# Replacements in a minibinder against an archaeal Hsp20 protein

The target, an archaeal Hsp20/alpha crystallin family protein: MPENEASASSDSTEIMAKKQGDKSLAEKSQEIWYRVHPRHSFDFDAKAGEFHVVFELPGVPRENITLKVLPTMYDLRARREHTLFTATHYFPYEVDVDQVEAKYEEGLLTIKGAFKDKLADAVNIKLE

The starting binder, 63 residues long: DEEYIEEVEEEFPSDEEAYEAWDRWIEEVKRAIESAGLVPLKVEFRYDDGRFLLRLRVRREDD

The predicted pose of the binder on its target:
Amino acid sequence: MPENEASASSDSTEIMAKKQGDKSLAEKSQEIWYRVHPRHSFDFDAKAGEFHVVFELPGVPRENITLKVLPTMYDLRARREHTLFTATHYFPYEVDVDQVEAKYEEGLLTIKGAFKDKLADAVNIKLE
Amino acid sequence: DEEYIEEVEEEFPSDEEAYEAWDRWIEEVKRAIESAGLVPLKVEFRYDDGRFLLRLRVRREDD
């Protein structure tokens, strides 16, 4: 029984392999080649109960930035072409998330906020 | 009322090691300041390509 079924099967397999090997231009443009921790600073004033974070994210479009904040920590992800900037850090004190403000201008992400407690509100307790 | 300023800089063998040390360093500094009877007025941590800079401004508690 001479058959060309193997030939047709080979053609189908070859077509599927080509489809699996081909990436769209959009998919190739979204590939991450480097994962980097961005240059940044964090400062706080315990008496005032305030904090300030600055991330350097050169060339990152605003729409590619995701910033999530919990009272205990924050998570930053920012994509510049094939580079993914990431940072996940704990706060030294619990943050009031309703007071967090973030601003992105000219490659600098500035985050400002307040802790739930501050030393200026502390009450002196007399000892006996 | 005297303020004390200290700067510490440390370099790690890799970015991953520096990044993973960040939270531990912050906690260690916080504890060291508190155990010394100091109040942190301003604390700055800066991360740059495998290097930390820590700058502290503190005062003595109840003085």

The site comprised the target's strand from His40 to Asp45, the strand residues Glu56 and Thr86 to Tyr90, and neighbouring loops bearing His37, Arg39, Pro92 and Tyr93. The binder's second strand paired with target His40, Phe42 and Phe44 through backbone hydrogen bonds, while its first helix lay along target Ala87 to Tyr93.

All structures and outcomes here are computed predictions, untested by experiment. Each round made replacements in the best binder so far, called the parent sequence.

## Round 1: Leu41→Ile, Glu44→Phe, Tyr47→Trp

All three replacements fell in the binder's second strand. Leu41 had grazed target Phe44 and Asp45, Glu44 had rested against target Asp43, and Tyr47 against target His37 and His40.

The predicted association deteriorated, and the variant was dropped. It had no reliable bound structure, so the added aromatic bulk was only a possible cause.

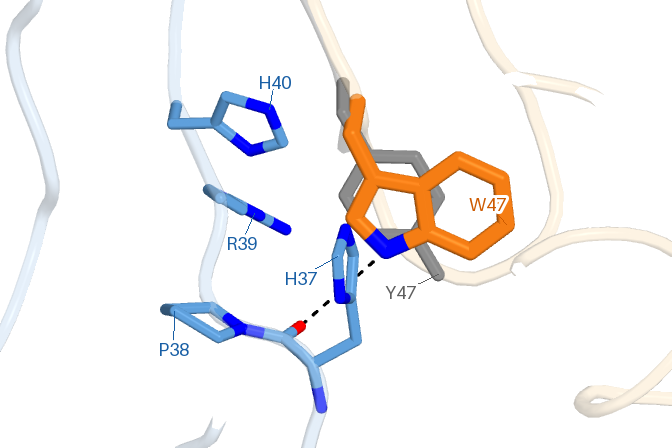
Tyr47→Trp near target His37 to His40, with the old side chain gray, the new one orange and target residues blue. Only one of the repeated predictions is pictured each time, with dashes for its possible hydrogen bonds; only those that persist from model to model count as bonds in the text.

## Round 2: Lys30→Leu

Lys30, in the binder's first helix, had hydrogen-bonded to the backbone of target Pro92 and leaned on target Tyr93.

Modelled engagement of the target intensified greatly, and this variant became the parent sequence. Leucine nestled against target Phe44, Pro92 and Tyr93, and binder Leu41 gained a backbone hydrogen bond to target Ala46. Covering this nonpolar patch was probably worth more than lysine's hydrogen bond.

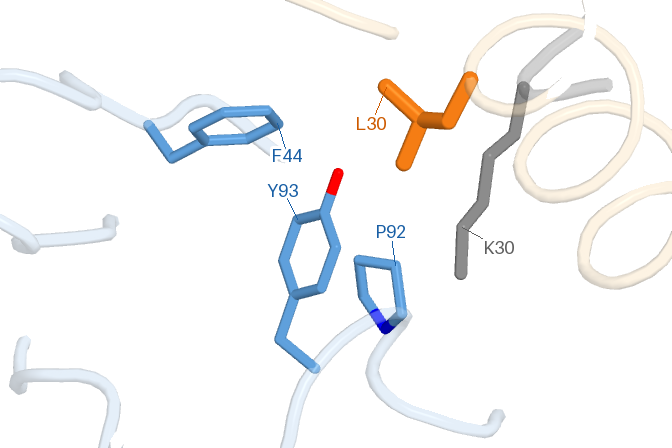
Lys30→Leu beside target Phe44, Pro92 and Tyr93.

## Round 3: Arg46→Glu

Arg46, on the binder's pairing strand, had lain against target Ser41.

The replacement was predicted to make binding worse and was not kept. Glutamate still touched Ser41, but binder Asp49 lost its salt bridge to target Arg39 and binder Tyr47 left target Pro38. These shifts did not clearly explain the decline.

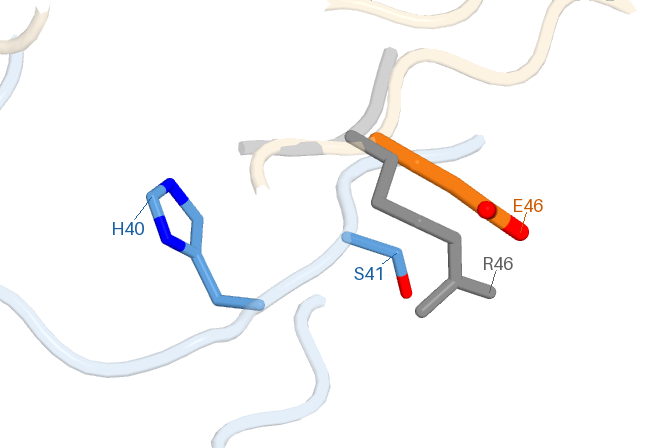
Arg46→Glu near target His40 and Ser41, with the earlier binder superposed on the new pose.

## Round 4: Glu44→Arg, Tyr47→Phe, Gly50→Ala

On the binder's strand, Glu44 had touched target Asp43, and Tyr47 had touched target Pro38 and His40. Gly50, in a loop, had no lasting target contact.

This binder was expected to bind more avidly and became the parent sequence. Arg44 formed a salt bridge with target Asp43, and binder Arg46 gained one with target Glu56. Phe47 lay against target His37 and His40, preserving the backbone bond to the latter, while Ala50 made no steady contact. Turning like charges into an opposite pair plausibly helped, though no replacement was isolated.

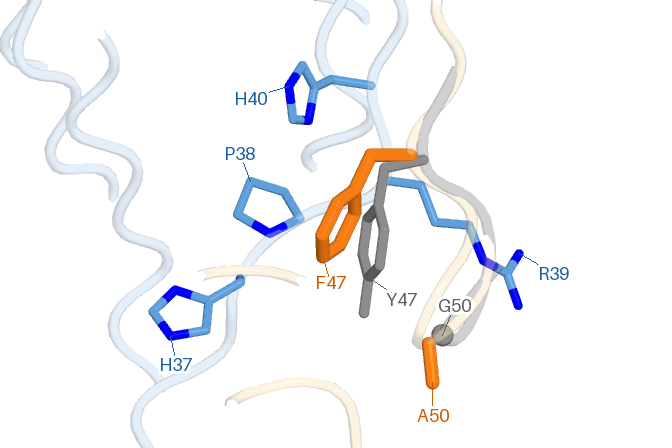
Tyr47→Phe and Gly50→Ala, with target His37 to His40.

## Round 5: Asp48→Arg

Asp48, at the end of the binder's pairing strand, had formed a salt bridge with target Arg39.

Relative to the parent sequence, the variant was a poorer binder in the model and was set aside. Arg48 placed positive charge near Arg39, and binder Arg46 lost its bridge to target Glu56. Repulsion with no compensating ion pair was the likely cost.

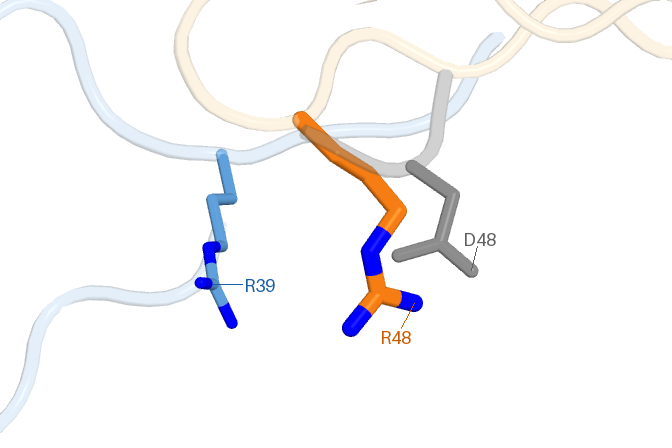
Asp48→Arg beside target Arg39.

## Round 6: Pro13→Asp, Trp22→Phe, Leu30→Lys, Arg46→Glu

The binder's loop residue Pro13 had no steady partner. Trp22, in the helix, had lain against target His40 and His89, hydrogen-bonding to His40. Leu30 had covered the nonpolar patch, and Arg46 had bridged to target Glu56.

Predicted binding weakened sharply, so the parent sequence stood. Phe22 lost the hydrogen bond, Glu46 lost the bridge, and Lys30 regained its bond to target Pro92 but no longer touched target Phe44. Given round 2, losing leucine probably explained much of the drop.

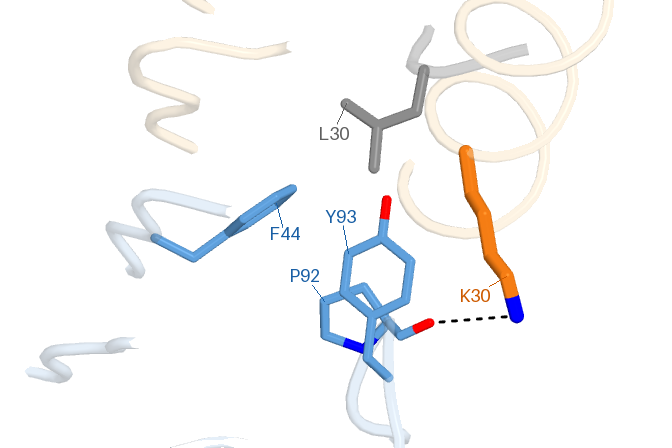
Leu30→Lys beside target Phe44, Pro92 and Tyr93.

## Round 7: Glu16→Pro, Asp23→Ile, Leu30→Asn, Arg46→Lys

In the binder's helix, Glu16 had hydrogen-bonded to target His37, and Asp23 to target His89 and the backbone of Tyr90. Leu30 had sat on the nonpolar patch, while Arg46 had paired with target Glu56.

The modelled association deteriorated severely, leaving no credible pose, and the variant was discarded. Proline and isoleucine could not supply those side-chain hydrogen bonds, and asparagine was a polar substitute for leucine; any of these might have contributed.

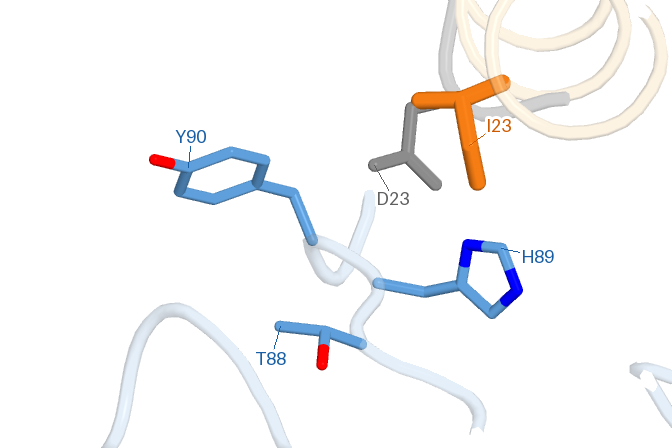
Asp23→Ile near target Thr88, His89 and Tyr90, with the variant superposed on the earlier pose.

## Round 8: Glu2→Arg, Glu11→Val, Arg46→Glu

The binder's Glu2, near the N-terminus, and Glu11, in the first strand, had no lasting target contacts. Arg46 had touched target His40 and Ser41 and bridged to Glu56.

Predicted engagement persisted essentially unchanged, and the parent sequence was retained. Glu46 only brushed His40 and Ser41, and binder Asp49 again lost its bridge to target Arg39. The contacts did not explain why glutamate was tolerated here but not in round 3; both the parent sequence and the accompanying replacements differed.

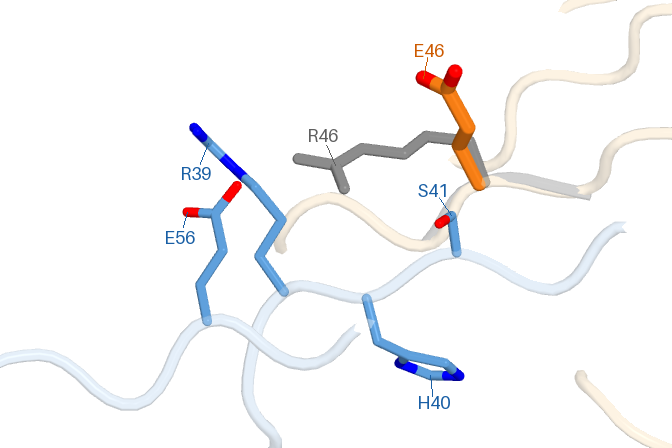
Arg46→Glu among target Arg39, His40, Ser41 and Glu56.

## Round 9: Trp22→Phe, Leu56→Ala, Asp63→Gln

Binder Trp22 had touched target His40 and His89, with a hydrogen bond to the former. Neither Leu56, in the binder's third strand, nor its terminal Asp63 had a steady target partner.

Together the replacements made computed binding worse and were rejected. Phe22 still touched both histidines, without the hydrogen bond. Binder Ile26 left target Pro92, and Leu30 left target Phe44 and Pro92. Shrinking Leu56 may have disturbed the helix's support, though this was not isolated.

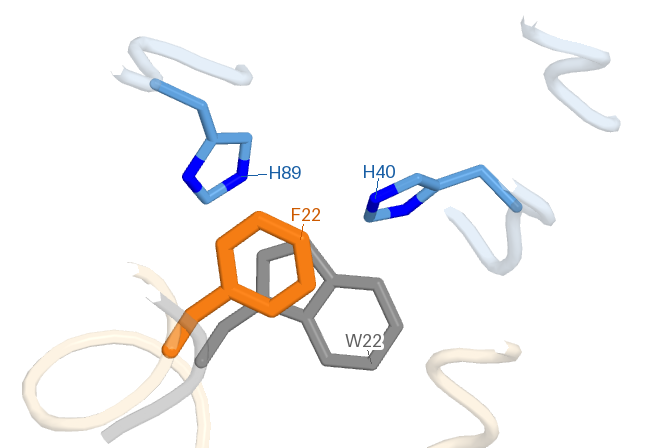
Trp22→Phe beside target His40 and His89.

## Round 10: Asp62→Gly

Asp62, in the binder's C-terminal tail, had no regular contact with the target.

The variant was expected to bind about as avidly as the parent sequence, which stayed. Glycine made no contact either, consistent with a tail outside the interface.

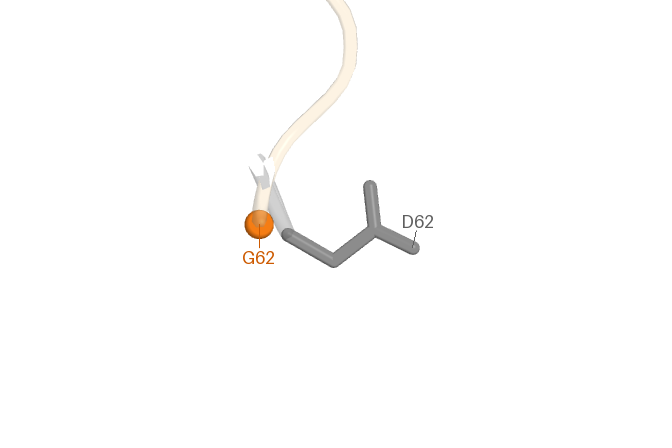
Asp62→Gly, with no target residue close enough to draw.

## Round 11: Tyr19→Thr, Pro40→Ser, Arg44→Ile

Tyr19, in the binder's helix, had rested on target His37, Ala87 and His89 and hydrogen-bonded to the backbone of Thr88. On the binder's strand, Pro40 had touched target Phe44, and Arg44 had bridged to target Asp43.

The result was a far poorer predicted binder, without a dependable pose, and was dropped. Threonine probably lacked tyrosine's reach, but nonpolar packing and an ion pair were put at risk simultaneously.

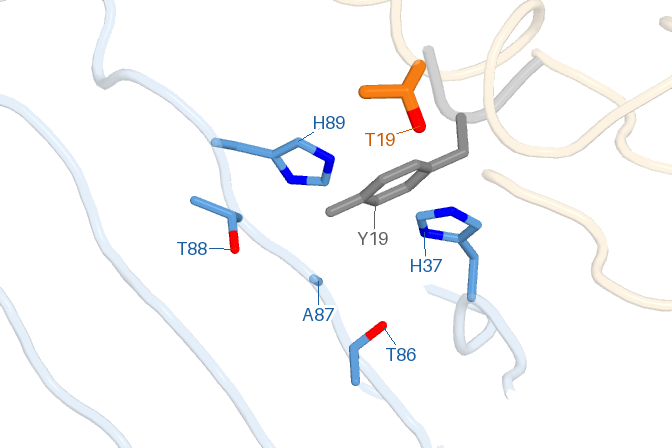
Tyr19→Thr near target His37 and Thr86 to His89.

## Round 12: Glu16→Val, Tyr19→Gln, Ile26→Glu, Arg46→Ser

Along the binder's helix, Glu16 had bonded to target His37, Tyr19 had spanned target His37 and Ala87 to His89, and Ile26 had touched target Pro92. Arg46 had paired with target Glu56.

Computed binding weakened greatly, no convincing complex emerged, and the parent sequence remained. Losing the aromatic ring and putting charge beside the nonpolar patch were both plausible causes.

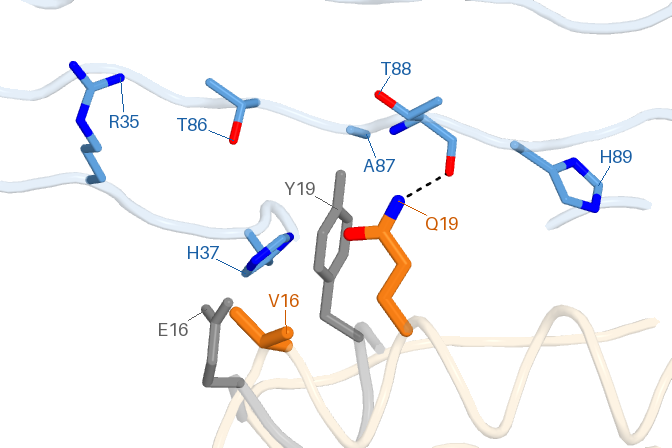
Tyr19→Gln and Glu16→Val near target Arg35, His37 and Thr86 to His89.

## Round 13: Asp49→Trp

Asp49, in the loop after the binder's pairing strand, had lain against target Arg39 and formed a salt bridge with it.

The predicted association held, and the replacement was not adopted. Tryptophan rested against Arg39, binder Phe47 gained contact with target Pro38, and binder Arg46 came near Arg39's like charge. Either the bridge mattered little or the new packing offset its loss.

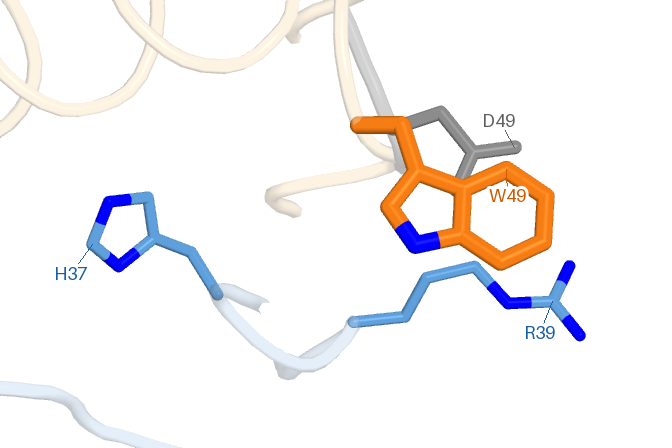
Asp49→Trp near target His37 and Arg39.

## Round 14: Glu16→Lys, Asp23→Trp, Arg44→Asn

The binder's Glu16 had hydrogen-bonded to target His37, Asp23 to target His89 and Tyr90, and Arg44 had formed an ion pair with target Asp43.

Modelled engagement waned drastically, with no trustworthy pose, and the variant was abandoned. All three polar interactions were altered at once, and tryptophan may have been too bulky for aspartate's place.

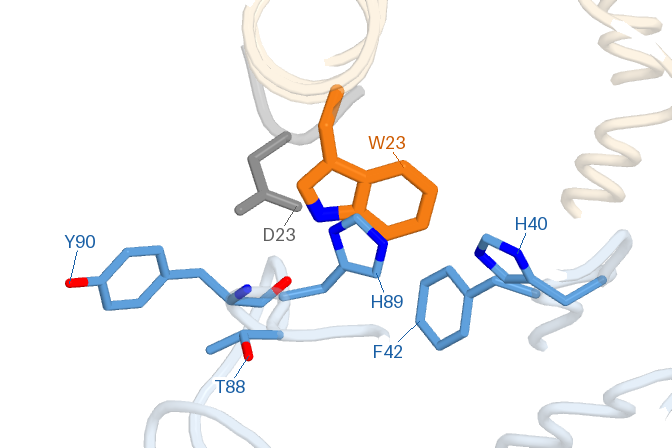
Asp23→Trp near target His40, Phe42 and Thr88 to Tyr90, with the variant superposed on the earlier pose.

## Round 15: Arg46→Val

Binder Arg46 had lain along target His40 and Ser41 and reached target Glu56 with its charge.

The replacement made no appreciable difference to predicted binding and was not carried forward. Valine barely reached His40 and Ser41, and binder Asp49 lost its bridge to target Arg39. As in round 8, the Glu56 bridge appeared dispensable.

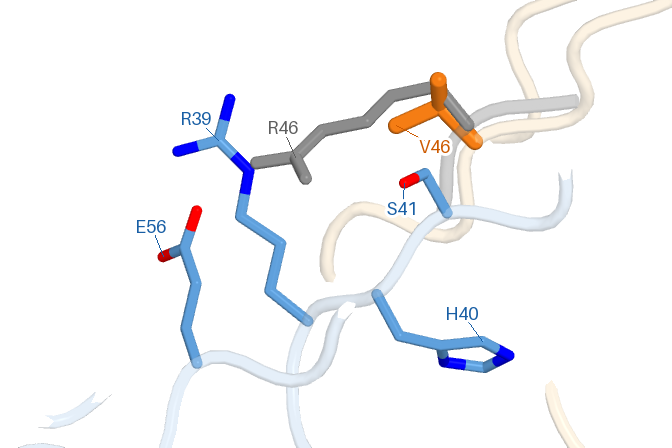
Arg46→Val among target Arg39, His40, Ser41 and Glu56.

## Round 16: Val8→Ala, Trp22→Phe, Val43→Ala, Phe52→Ile

Val8 and Phe52, in the binder's first and third strands, had no steady target contacts. Trp22 had touched target His40 and His89, hydrogen-bonding to His40. Val43 had lain against target Phe44 and paired with its backbone.

This binder was expected to bind more avidly and became the parent sequence. Ala43 preserved valine's interactions, and Phe22 still touched both histidines. Binder Arg46 gained a hydrogen bond to target Ser41, and Phe47 reached target Pro38, while Phe45 lost its packing against target Phe42. Four smaller side chains may have let the binder settle differently, but none could be credited alone, especially as Phe22 had also appeared in weaker variants.

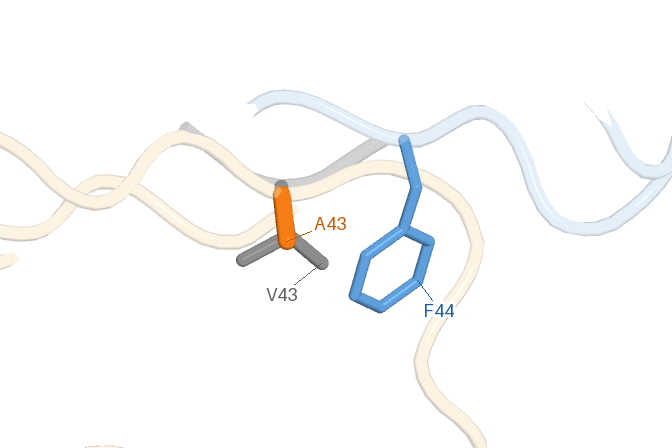
Val43→Ala beside target Phe44.

## Round 17: Asp15→Thr, Tyr19→Leu, Ala43→Glu, Asp49→Gln

In the binder's helix, Asp15 had no steady partner, whereas Tyr19 had touched target His37, Ala87 and His89 and bonded to Thr88. Ala43 had sat against target Phe44, and Asp49 had bridged to target Arg39.

The variant was a much poorer binder in the model, lacked a reliable pose and was discarded. Leucine could not make tyrosine's hydrogen bond, and glutamate would have brought charge against Phe44; either might have been responsible.

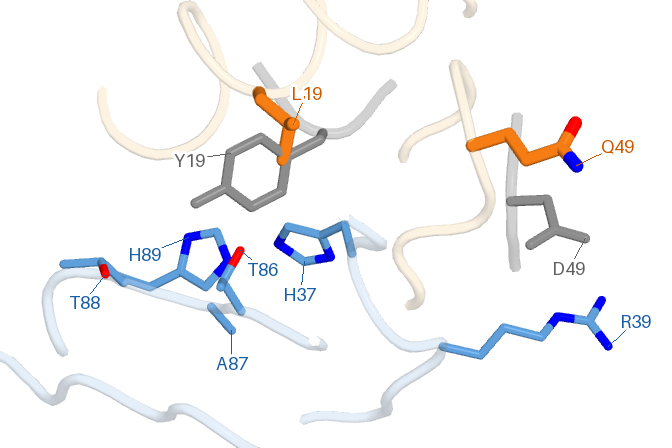
Tyr19→Leu and Asp49→Gln near target His37, Arg39 and Thr86 to His89.

## Round 18: Asp1→Gly

Asp1, the binder's first residue, had no persistent target contact.

Predicted binding was about unchanged, and the parent sequence stayed. Glycine also lacked a partner, suggesting that this terminus contributed little.

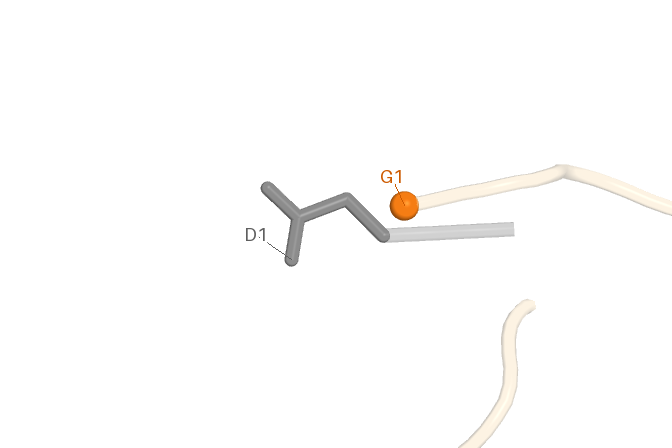
Asp1→Gly, with no target residue near enough to show.

## Round 19: Asp48→Arg

In the current parent sequence, binder Asp48 had again formed a salt bridge with target Arg39.

The modelled association held, and the replacement was not adopted. Arg48 still approached Arg39's positive charge, but this time bridged to target Glu56, while binder Arg46 lost its bonds to target Glu56 and Ser41. The new ion pair may have supplied the compensation missing in round 5.

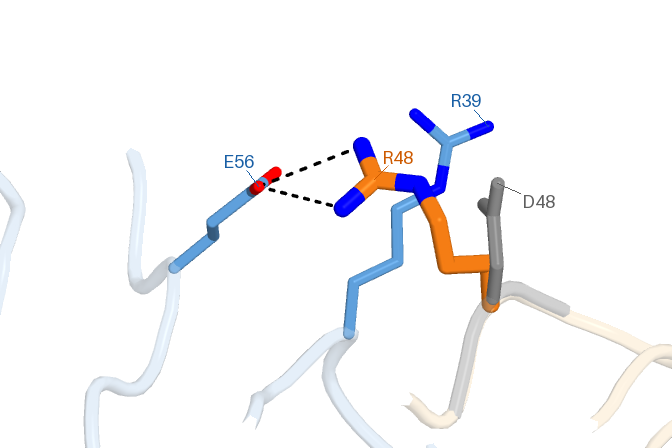
Asp48→Arg near target Arg39 and Glu56.

## The final design

The best design came from round 16: DEEYIEEAEEEFPSDEEAYEAFDRWIEEVLRAIESAGLVPLKARFRFDDARILLRLRVRREDD

It carried Lys30→Leu from round 2; Glu44→Arg, Tyr47→Phe and Gly50→Ala from round 4; and Val8→Ala, Trp22→Phe, Val43→Ala and Phe52→Ile from round 16. Its interface was modelled with confidence, and it was predicted to bind far better than the starting binder.

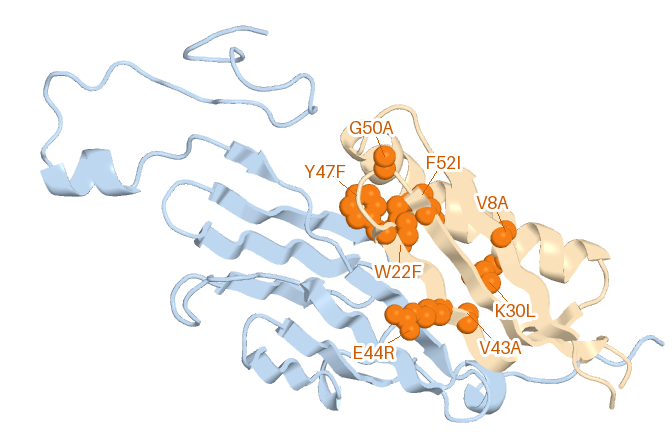
The final complex, with the target pale blue, the binder pale orange and side chains differing from the start as orange spheres.

## What this target wants from a binder

The predictions most clearly favored a nonpolar side chain, leucine, at binder position 30, covering target Phe44, Pro92 and Tyr93, with binder Ile26 and Pro40 alongside. Further along the helix, they favored keeping Tyr19 for its ring and hydrogen bond, and the acidic Glu16 and Asp23 as partners for target His37, His89 and Tyr90. Every variant replacing one of these three lost a reliable pose, though always with other replacements present.

On the pairing strand, the favored designs kept backbone hydrogen bonds from binder positions 41, 43, 45 and 47. They had a small nonpolar residue at 43, arginine at 44 opposite target Asp43, and aromatic rings at 47 and, in the helix, at 22, both beside target His40. These preferences rested on combined replacements. Binder positions 46 and 49 and the termini were more tolerant.

The predictions argued against charged or polar groups on the nonpolar patch, uncompensated positive charge beside target Arg39, and removing several of the helix's contacts at once.